# An antibody against 3-dehydroquinate dehydratase

The surface this antibody Fv covers on bacterial 3-dehydroquinate dehydratase comprises a helix, the loop and strand that follow it, and part of the C-terminal tail. All structures and effects on binding described here come from computation, not experiment.

Target: MKFLIINGPNLNLLGKRQPEIYGRVSLDEINQQLKSLAAEYRVALEFFQSNSEGEIIDVLHRAGTDKTDIDCIILNPGALTHYSYALADAVAAISIPVIEVHLSNIYGREKFRRESVVASVATGQITGFGPASYIAAFYAALYLLGKEMRRI

Starting design: VH: EVQLVESGAEVKKPGASVKVSCKASGYTFTDSAIHWVRQAPGQRLEWMGWIIVYYDKTKYSQKFQDRVTITRDTSASTAYMELSSLRSEDTAIYYCAREEIIEPNPEVFGEFGGMDYWGQGTLVTVSS VL: QSALTQPASVSGSPGQSITISCTGTSSNIGRYKEVSWFQQHPGKAPKLMLYDVSKRASGVSSRFSGSKSGNTASLTISGLQAEDEADYYCSSLDTGVGFVFGGGTKLTVL

This is the structural model for those sequences.
Amino acid sequence: MKFLIINGPNLNLLGKRQPEIYGRVSLDEINQQLKSLAAEYRVALEFFQSNSEGEIIDVLHRAGTDKTDIDCIILNPGALTHYSYALADAVAAISIPVIEVHLSNIYGREKFRRESVVASVATGQITGFGPASYIAAFYAALYLLGKEMRRI
Amino acid sequence: EVQLVESGAEVKKPGASVKVSCKASGYTFTDSAIHWVRQAPGQRLEWMGWIIVYYDKTKYSQKFQDRVTITRDTSASTAYMELSSLRSEDTAIYYCAREEIIEPNPEVFGEFGGMDYWGQGTLVTVSS
Amino acid sequence: QSALTQPASVSGSPGQSITISCTGTSSNIGRYKEVSWFQQHPGKAPKLMLYDVSKRASGVSSRFSGSKSGNTASLTISGLQAEDEADYYCSSLDTGVGFVFGGGTKLTVL
Repeated sequence: MKFLIINGPNLNLLGKRQPEIYGRVSLDEINQQLKSLAAEYRVALEFFQSNSEGEIIDVLHRAGTDKTDIDCIILNPGALTHYSYALADAVAAISIPVIEVHLSNIYGREKFRRESVVASVATGQITGFGPASYIAAFYAALYLLGKEMRRI
Repeated sequence: EVQLVESGAEVKKPGASVKVSCKASGYTFTDSAIHWVRQAPGQRLEWMGWIIVYYDKTKYSQKFQDRVTITRDTSASTAYMELSSLRSEDTAIYYCAREEIIEPNPEVFGEFGGMDYWGQGTLVTVSS
Repeated sequence: QSALTQPASVSGSPGQSITISCTGTSSNIGRYKEVSWFQQHPGKAPKLMLYDVSKRASGVSSRFSGSKSGNTASLTISGLQAEDEADYYCSSLDTGVGFVFGGGTKLTVL
């Protein structure tokens, strides 16, 4: 069983940029928490972060081919979620479950941040729990794939 | 060369505890899980639990979870299994076994190997 | 608890092929790729022969092969040799339990 964790633009600065909104936990620290869970549940992980919309779309296309063993995608699209119909189309084009995540509650922010064009084509969305949004998505992926969730 | 060396045989009375050590060498200890598996005389192998060394995370078989504690000391490259409230049916050979967890770079985690290297086994005899 | 079912014994002649079956459930073999086979000679620790159904452990002869179909895994040993005489155990990852083992199969080479 293998999950692909995709982080969009500016998420490489997590923990440094706007800590009052996104917290002080880095992307590396979130990935370490995910690796701890993955070891416990015997899940392989692949991590990808890019500031390029096109690179993220290409990764989604590759994950959706028969040549990968990706069973679920956990996607934090960053700001792309609010306007990138190209990203939404890429998500809609693949048959692998895609769980959209955000650290902040996007619905409690500026009006333009309250819409996700990805949400309508994603398998589900988890928003507003800080780093725990990724943790919750990991467990949601296990549930979708029929794994036992004994350690919640 | 990968090697797991367990502590020596033990004789215990019912109600006592035993702690078996498993010293690893020939590989990076923190890149692995250590499983504990026992075998009573003439019986099947029985999984007791494991520890993910780097994260200090354990999982126990339901049969043993109230009596088993698995720990490690990374500075000594050693895992430990402690079984408490011993009974005569706990008489068995106790094995540690390595499972490699492969992380070739920070962006790729987790090819899980098999239990590929085993300790020599520790005989624990529980008798009055 | 879930246990995997193996025949108690199997026999074959030198040079022949034999197959040992390992039957589980949809909570173990039917769900997970983590299916392994171990060889155990008397008085010795188990030796990993195959993992992930069909992958040979380092140094294991190509005479050992594995497969699964549904809830049943199979170990096939071709070109039987006297040193193949041992006990063979299968194991599988299991939902909620961790790992489960079969009861073992005694292989006799006649």

Numbering is sequential along each chain. Binder residues are marked VH or VL; all others are the target's. Each mutant is built from and compared with the incumbent, the best design so far.

## Mutant 1

Q: Is predicted binding diminished in the VH W50Y mutant?

A: Yes, diminished. In CDR-H2, VH W50 rests against target R42. Tyrosine gives that up for a hydrogen bond to the E40 backbone, and VH P106 loses its bond to K35. The larger ring probably covers the arginine better. The starting design remains the incumbent.

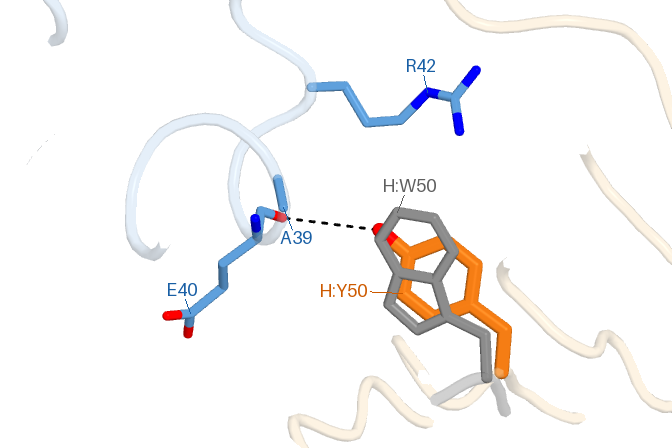
VH W50Y near target A39, E40 and R42, with the old side chain gray, the new one orange and target residues blue. Only one of the repeated predictions is pictured each time, with dashes for its possible hydrogen bonds; some don't hold up in repeat predictions, and the text doesn't count them.

## Mutant 2

Q: Can I combine VH E107D with VL L93I, G98N and F99N without losing predicted binding?

A: Yes, it should hold about steady. In CDR-H3, VH D107 keeps the backbone bond to target F47 but no longer packs against it. In CDR-L3, VL I93 still meets R42, VL N99 leaves it, and VL 98 stays clear of the target. VL E34 loses its salt bridge, while VL V97 reaches Y41, perhaps compensating. Nothing carries forward.

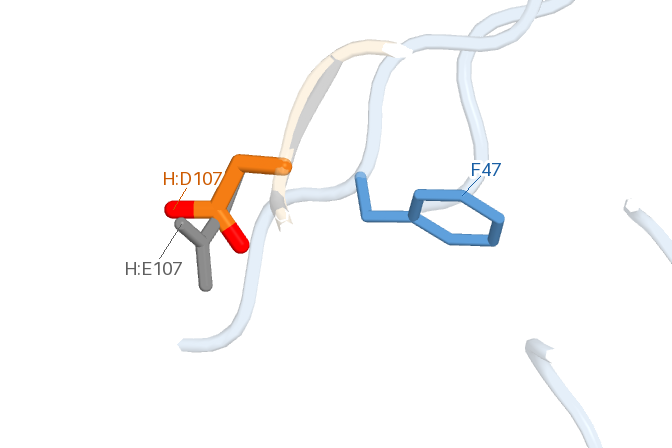
VH E107D beside target F47.

## Mutant 3

Q: Would you expect VH G113T with VL Y32F, E34D and V97R to help engage the target?

A: Yes, the model says it should help, and this becomes the incumbent. In CDR-L1, VL F32 preserves the contact with target K147 and VL D34 the salt bridge to R42. Neither VH 113 nor VL 97 holds a lasting contact, before or after. VH Y55 gains A39, while VH P106 loses its K35 bond. These contacts do not explain the gain, and no single replacement can claim it.

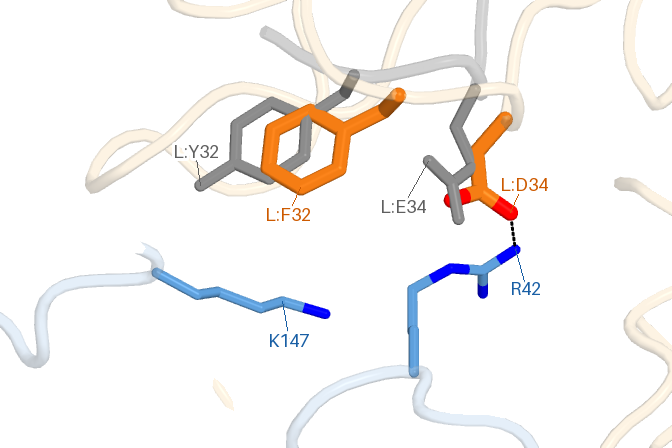
VL Y32F and E34D with target R42 and K147.

## Mutant 4

Q: Are VH Y55L, V108W and G110Q with VL F99L a predicted help, a hindrance, or neither?

A: A hindrance, so the incumbent stays. VH Y55 hydrogen-bonds to target Q32 and lies along the helix at K35, S36 and A39; leucine, lacking a hydroxyl, meets only S36 and E40. VL L99 lets go of R42. The bulkier VH W108 and Q110 make new backbone bonds to the strand, but the antibody moves and VH E107 loses its own. The new contacts may simply displace better ones.

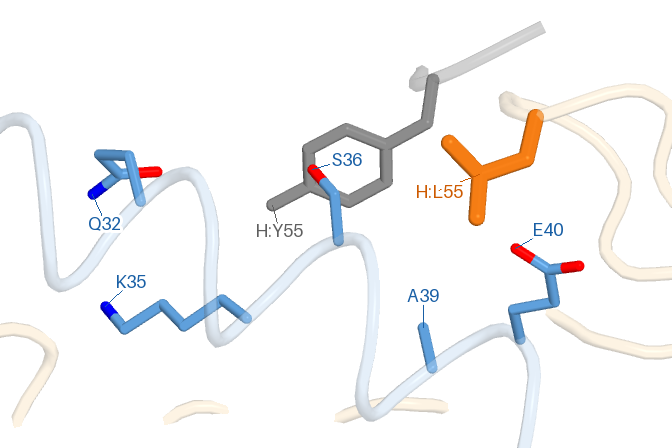
VH Y55L against target Q32, K35, S36, A39 and E40.

## Mutant 5

Q: If the incumbent acquires VL F99W, which way does predicted binding move?

A: Probably nowhere. Tryptophan leans against target R42 just as phenylalanine does, while VH F112 gains V43 and VH Y55 loses A39. A larger ring seems to fit here without adding anything, and it is not kept.

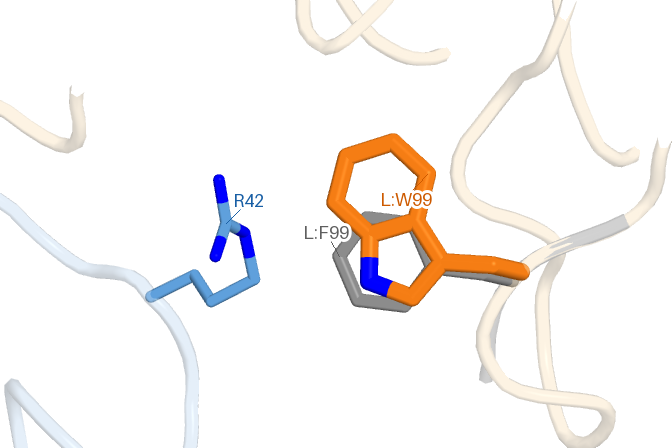
VL F99W beside target R42.

## Mutant 6

Q: Is modelled binding gained or reduced with VH P104K?

A: Gained, making this the incumbent. Neither side chain has a persistent target contact, but VH P106 recovers its backbone bond to target K35, while VH F109 loses A39. Removing the proline may let CDR-H3 settle differently, or lysine may temper the loop's negative charge.

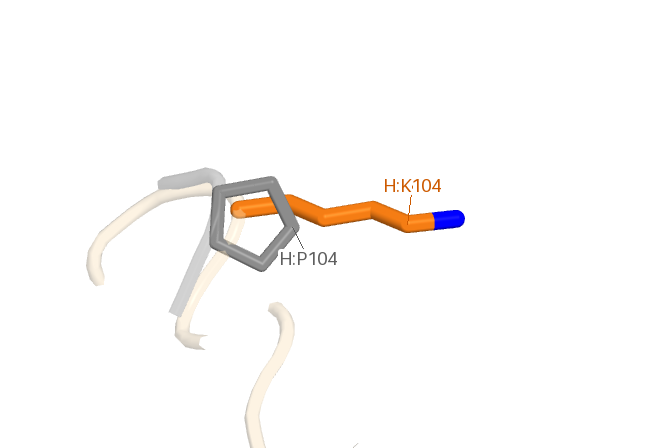
VH P104K, with no target residue near enough to draw.

## Mutant 7

Q: Is predicted binding diminished in the VL D34A mutant?

A: No, it is essentially undiminished. Alanine trades the salt bridge to target R42 for simple packing, and VH E99, the arginine's other acidic partner, adds packing too. That partner may be what makes the VL charge dispensable. The incumbent keeps its aspartate.

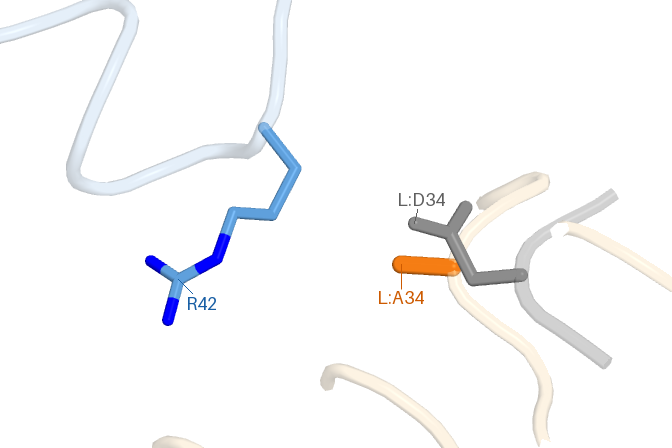
VL D34A beside target R42.

## Mutant 8

Q: Can I combine VH P106E with VL F32Y, D34Y and F99Y without losing predicted binding?

A: No, it likely drops, and the set is discarded. VH E106 loses the backbone bond to target K35. VL Y34 exchanges the R42 salt bridge for packing and a bond to its backbone, VL Y99 only grazes R42, and VL 32 is out of contact either way. Since mutant 7 tolerates losing that bridge, the K35 bond or crowding around R42 are likelier causes.

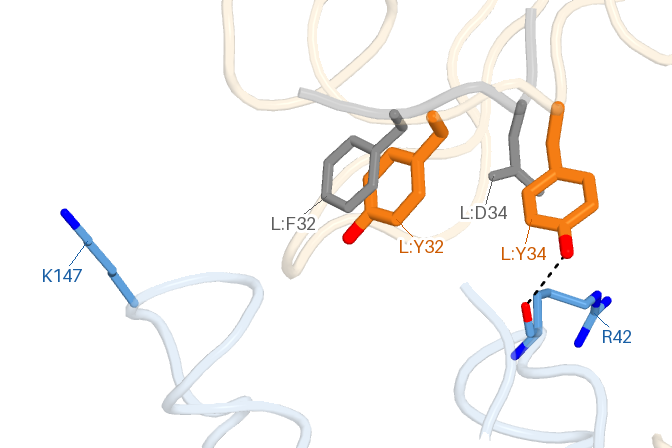
VL D34Y and F32Y with target R42 and K147.

## Mutant 9

Q: Would you expect VH E107N to help engage the target?

A: Yes, it should help in the model, and it joins the incumbent. Asparagine retains both the backbone bond and the packing with target F47, so the contacts offer no explanation. A neutral amide may sit more comfortably than an acid beside this aromatic residue and its acidic neighbour E46.

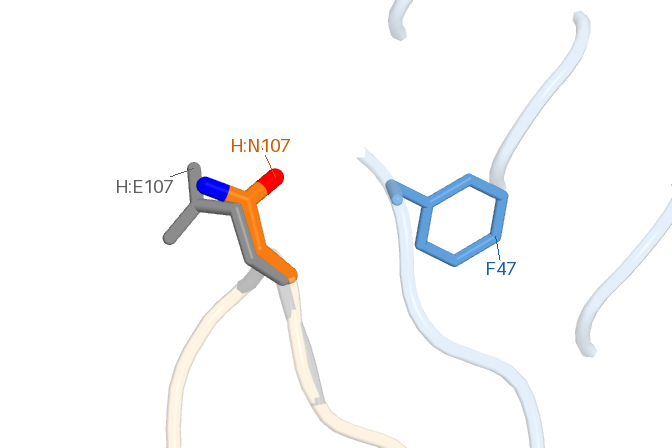
VH E107N beside target F47.

## Mutant 10

Q: Is VH Y55R a predicted help, a hindrance, or neither?

A: A hindrance, leaving the incumbent in place. Arginine retains target S36 but loses the Q32 hydrogen bond and the K35 contact, and the antibody repositions. As with leucine in mutant 4, the helix seems to miss tyrosine's flat ring and hydroxyl; a positive charge may also be unwelcome near K35.

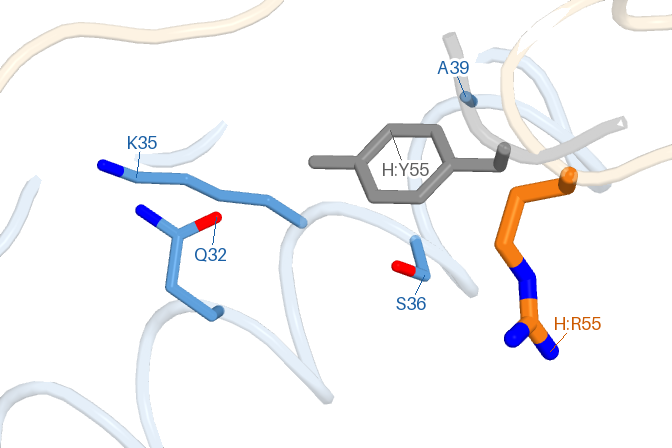
VH Y55R against target Q32, K35, S36 and A39.

## Mutant 11

Q: If the present incumbent acquires VH W50Y, which way does predicted binding move?

A: Downward, most likely, so tryptophan stays. Tyrosine again loses target R42, and this time merely brushes E40. The same result in both backgrounds supports the idea that covering R42 takes the larger ring.

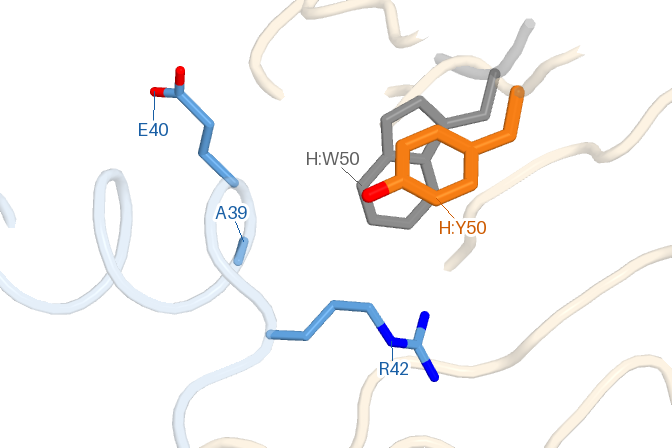
VH W50Y near target A39, E40 and R42.

## Mutant 12

Q: Is modelled binding gained or reduced with VH P106E, N107D and F109Y plus VL F99D?

A: Sharply reduced, and none is kept. VH E106 loses the bond to target K35, and VH D107 stops packing against F47. VH Y109 preserves the contacts with K35, A38 and L45 and adds a hydrogen bond to the K35 backbone. VL D99 forms a salt bridge to R42, where phenylalanine has by now drifted out of contact. The new polar bonds apparently cannot offset a more acidic CDR-H3, though the blame cannot be divided.

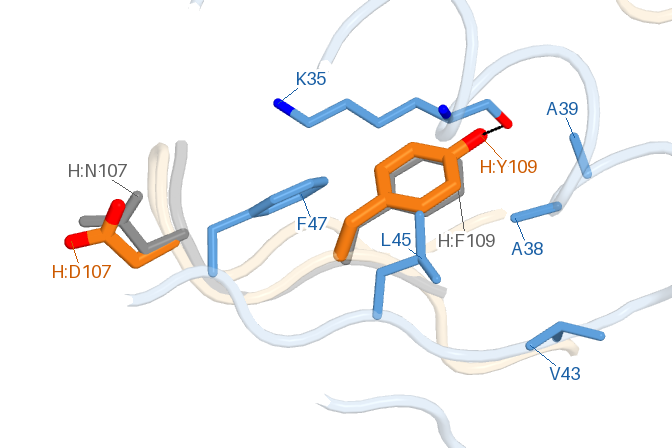
VH F109Y and N107D with target K35, A38, L45 and F47.

## Mutant 13

Q: Is predicted binding diminished in the VH N107S mutant?

A: Yes, diminished, so asparagine stays. Serine keeps the backbone bond to target F47 but no longer packs against it. Neutrality alone seems insufficient: the best residue tried here is uncharged and also reaches F47.

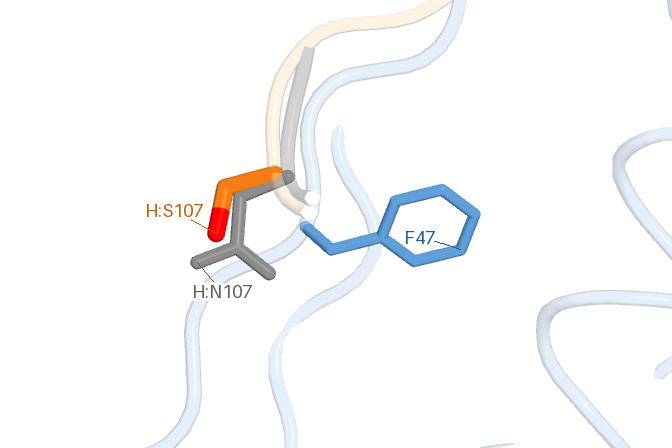
VH N107S beside target F47.

## Mutant 14

Q: Can I make VH G110D without losing predicted binding?

A: No, it likely falls steeply, and the incumbent stands. VH G110 skims target V43 and A44, and aspartate only skims K2 and A44, so contacts say little. Glycine may permit a backbone shape or close approach to the strand that a side chain disrupts.

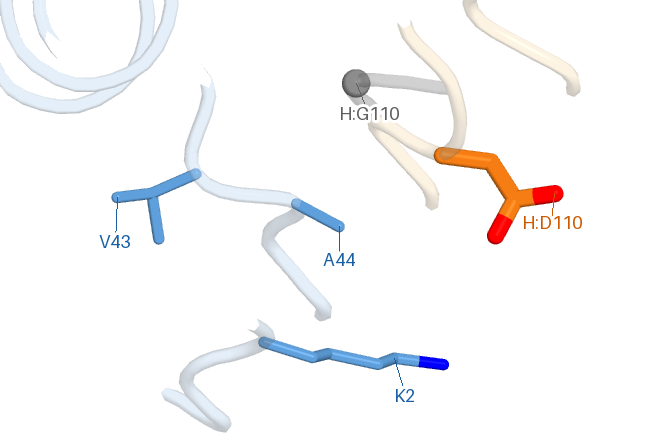
VH G110D near target K2, V43 and A44.

## Mutant 15

Q: Would you expect VH G110I and F112V with VL F32Q and G96Q to help engage the target?

A: No, they are predicted to hinder it badly, and all are dropped. VH I110 presses against target A44, while the smaller VH V112 keeps R42 but loses A39 and V43. The VL glutamines make only glancing contact with the tail. VH P106 loses its K35 bond and VH N107 its F47 packing, suggesting a disturbed CDR-H3, although no replacement is isolated.

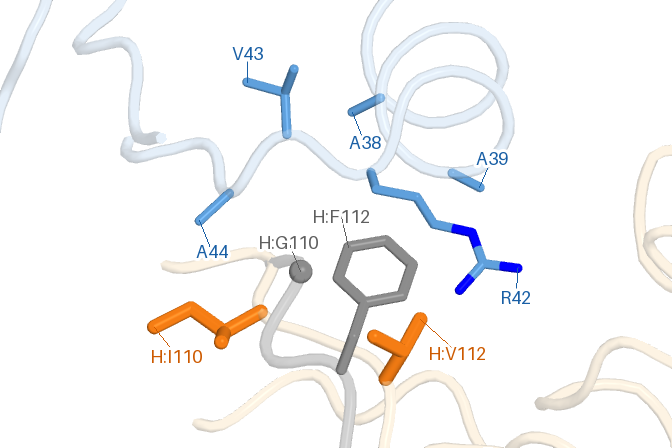
VH F112V and G110I with target A39, R42, V43 and A44.

## Mutant 16

Q: Is VL D34E a predicted help, a hindrance, or neither?

A: Neither, really, and aspartate stays. Glutamate keeps the salt bridge to target R42 without the accompanying packing. VL F32 gains M149, while VH F109 loses its packing with L45. Alongside mutant 7, this suggests a tolerant position, and that VL E34D may have contributed little to mutant 3.

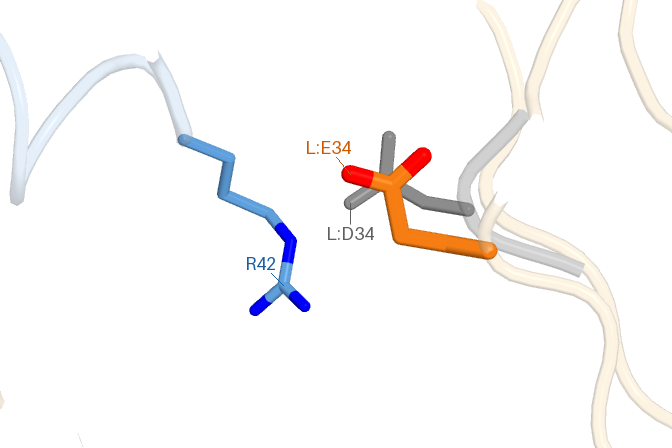
VL D34E beside target R42.

## Mutant 17

Q: If the incumbent acquires VH P106A, which way does predicted binding move?

A: Downward, most likely, so proline stays. Alanine retains the backbone bond to target K35, leaving the loss unexplained by contacts. Proline's rigidity may hold the loop in shape, which would also fit the losses in both mutants carrying VH P106E.

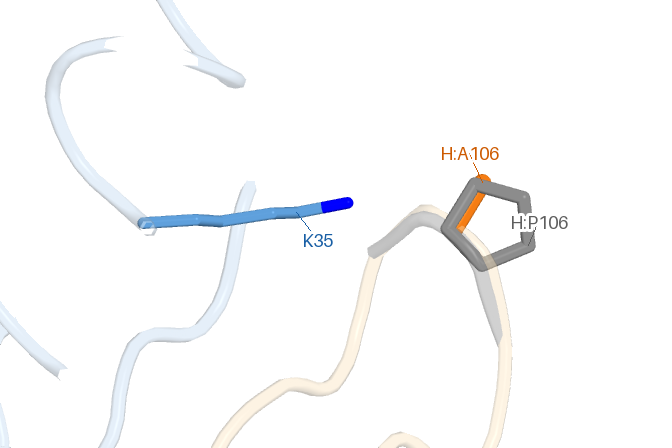
VH P106A beside target K35.

## The overall best

Mutant 9 is the best design, with a confidently modelled interface and far better predicted binding than the start. It carries VH P104K, E107N and G113T, and VL Y32F, E34D and V97R.

Final design: VH: EVQLVESGAEVKKPGASVKVSCKASGYTFTDSAIHWVRQAPGQRLEWMGWIIVYYDKTKYSQKFQDRVTITRDTSASTAYMELSSLRSEDTAIYYCAREEIIEKNPNVFGEFTGMDYWGQGTLVTVSS VL: QSALTQPASVSGSPGQSITISCTGTSSNIGRFKDVSWFQQHPGKAPKLMLYDVSKRASGVSSRFSGSKSGNTASLTISGLQAEDEADYYCSSLDTGRGFVFGGGTKLTVL

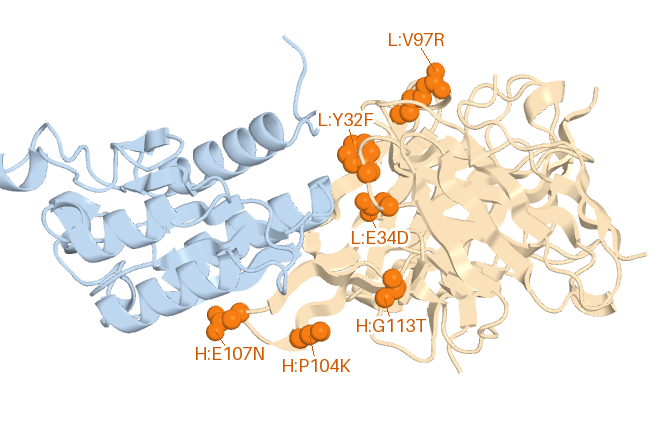
The final complex, with the target pale blue, the binder pale orange and side chains that differ from the start as orange spheres.

## What this target wants

The predictions favor surrounding target R42 with aromatic and acidic side chains: tryptophan at VH 50, phenylalanine at VH 112 and glutamate at VH 99, though only the tryptophan is tested alone. Nearby, VL 34 accepts either acid or alanine, and VL 99 accepts phenylalanine or tryptophan.

Along the helix, they favor tyrosine at VH 55, bonding to Q32 and lying over K35 and S36. The final model also pairs VH K57 with E40 and VH E103 with K35.

At the strand, CDR-H3 makes backbone bonds to L45 and F47, with VH F109 tucked against K35, A38 and L45. The predictions favor asparagine at VH 107, proline at VH 106, glycine at VH 110, and lysine over proline at VH 104. They argue against adding acids to this stretch, giving VH 110 a side chain, or trading the aromatic contacts of VH 50 and 55 for other chemistry.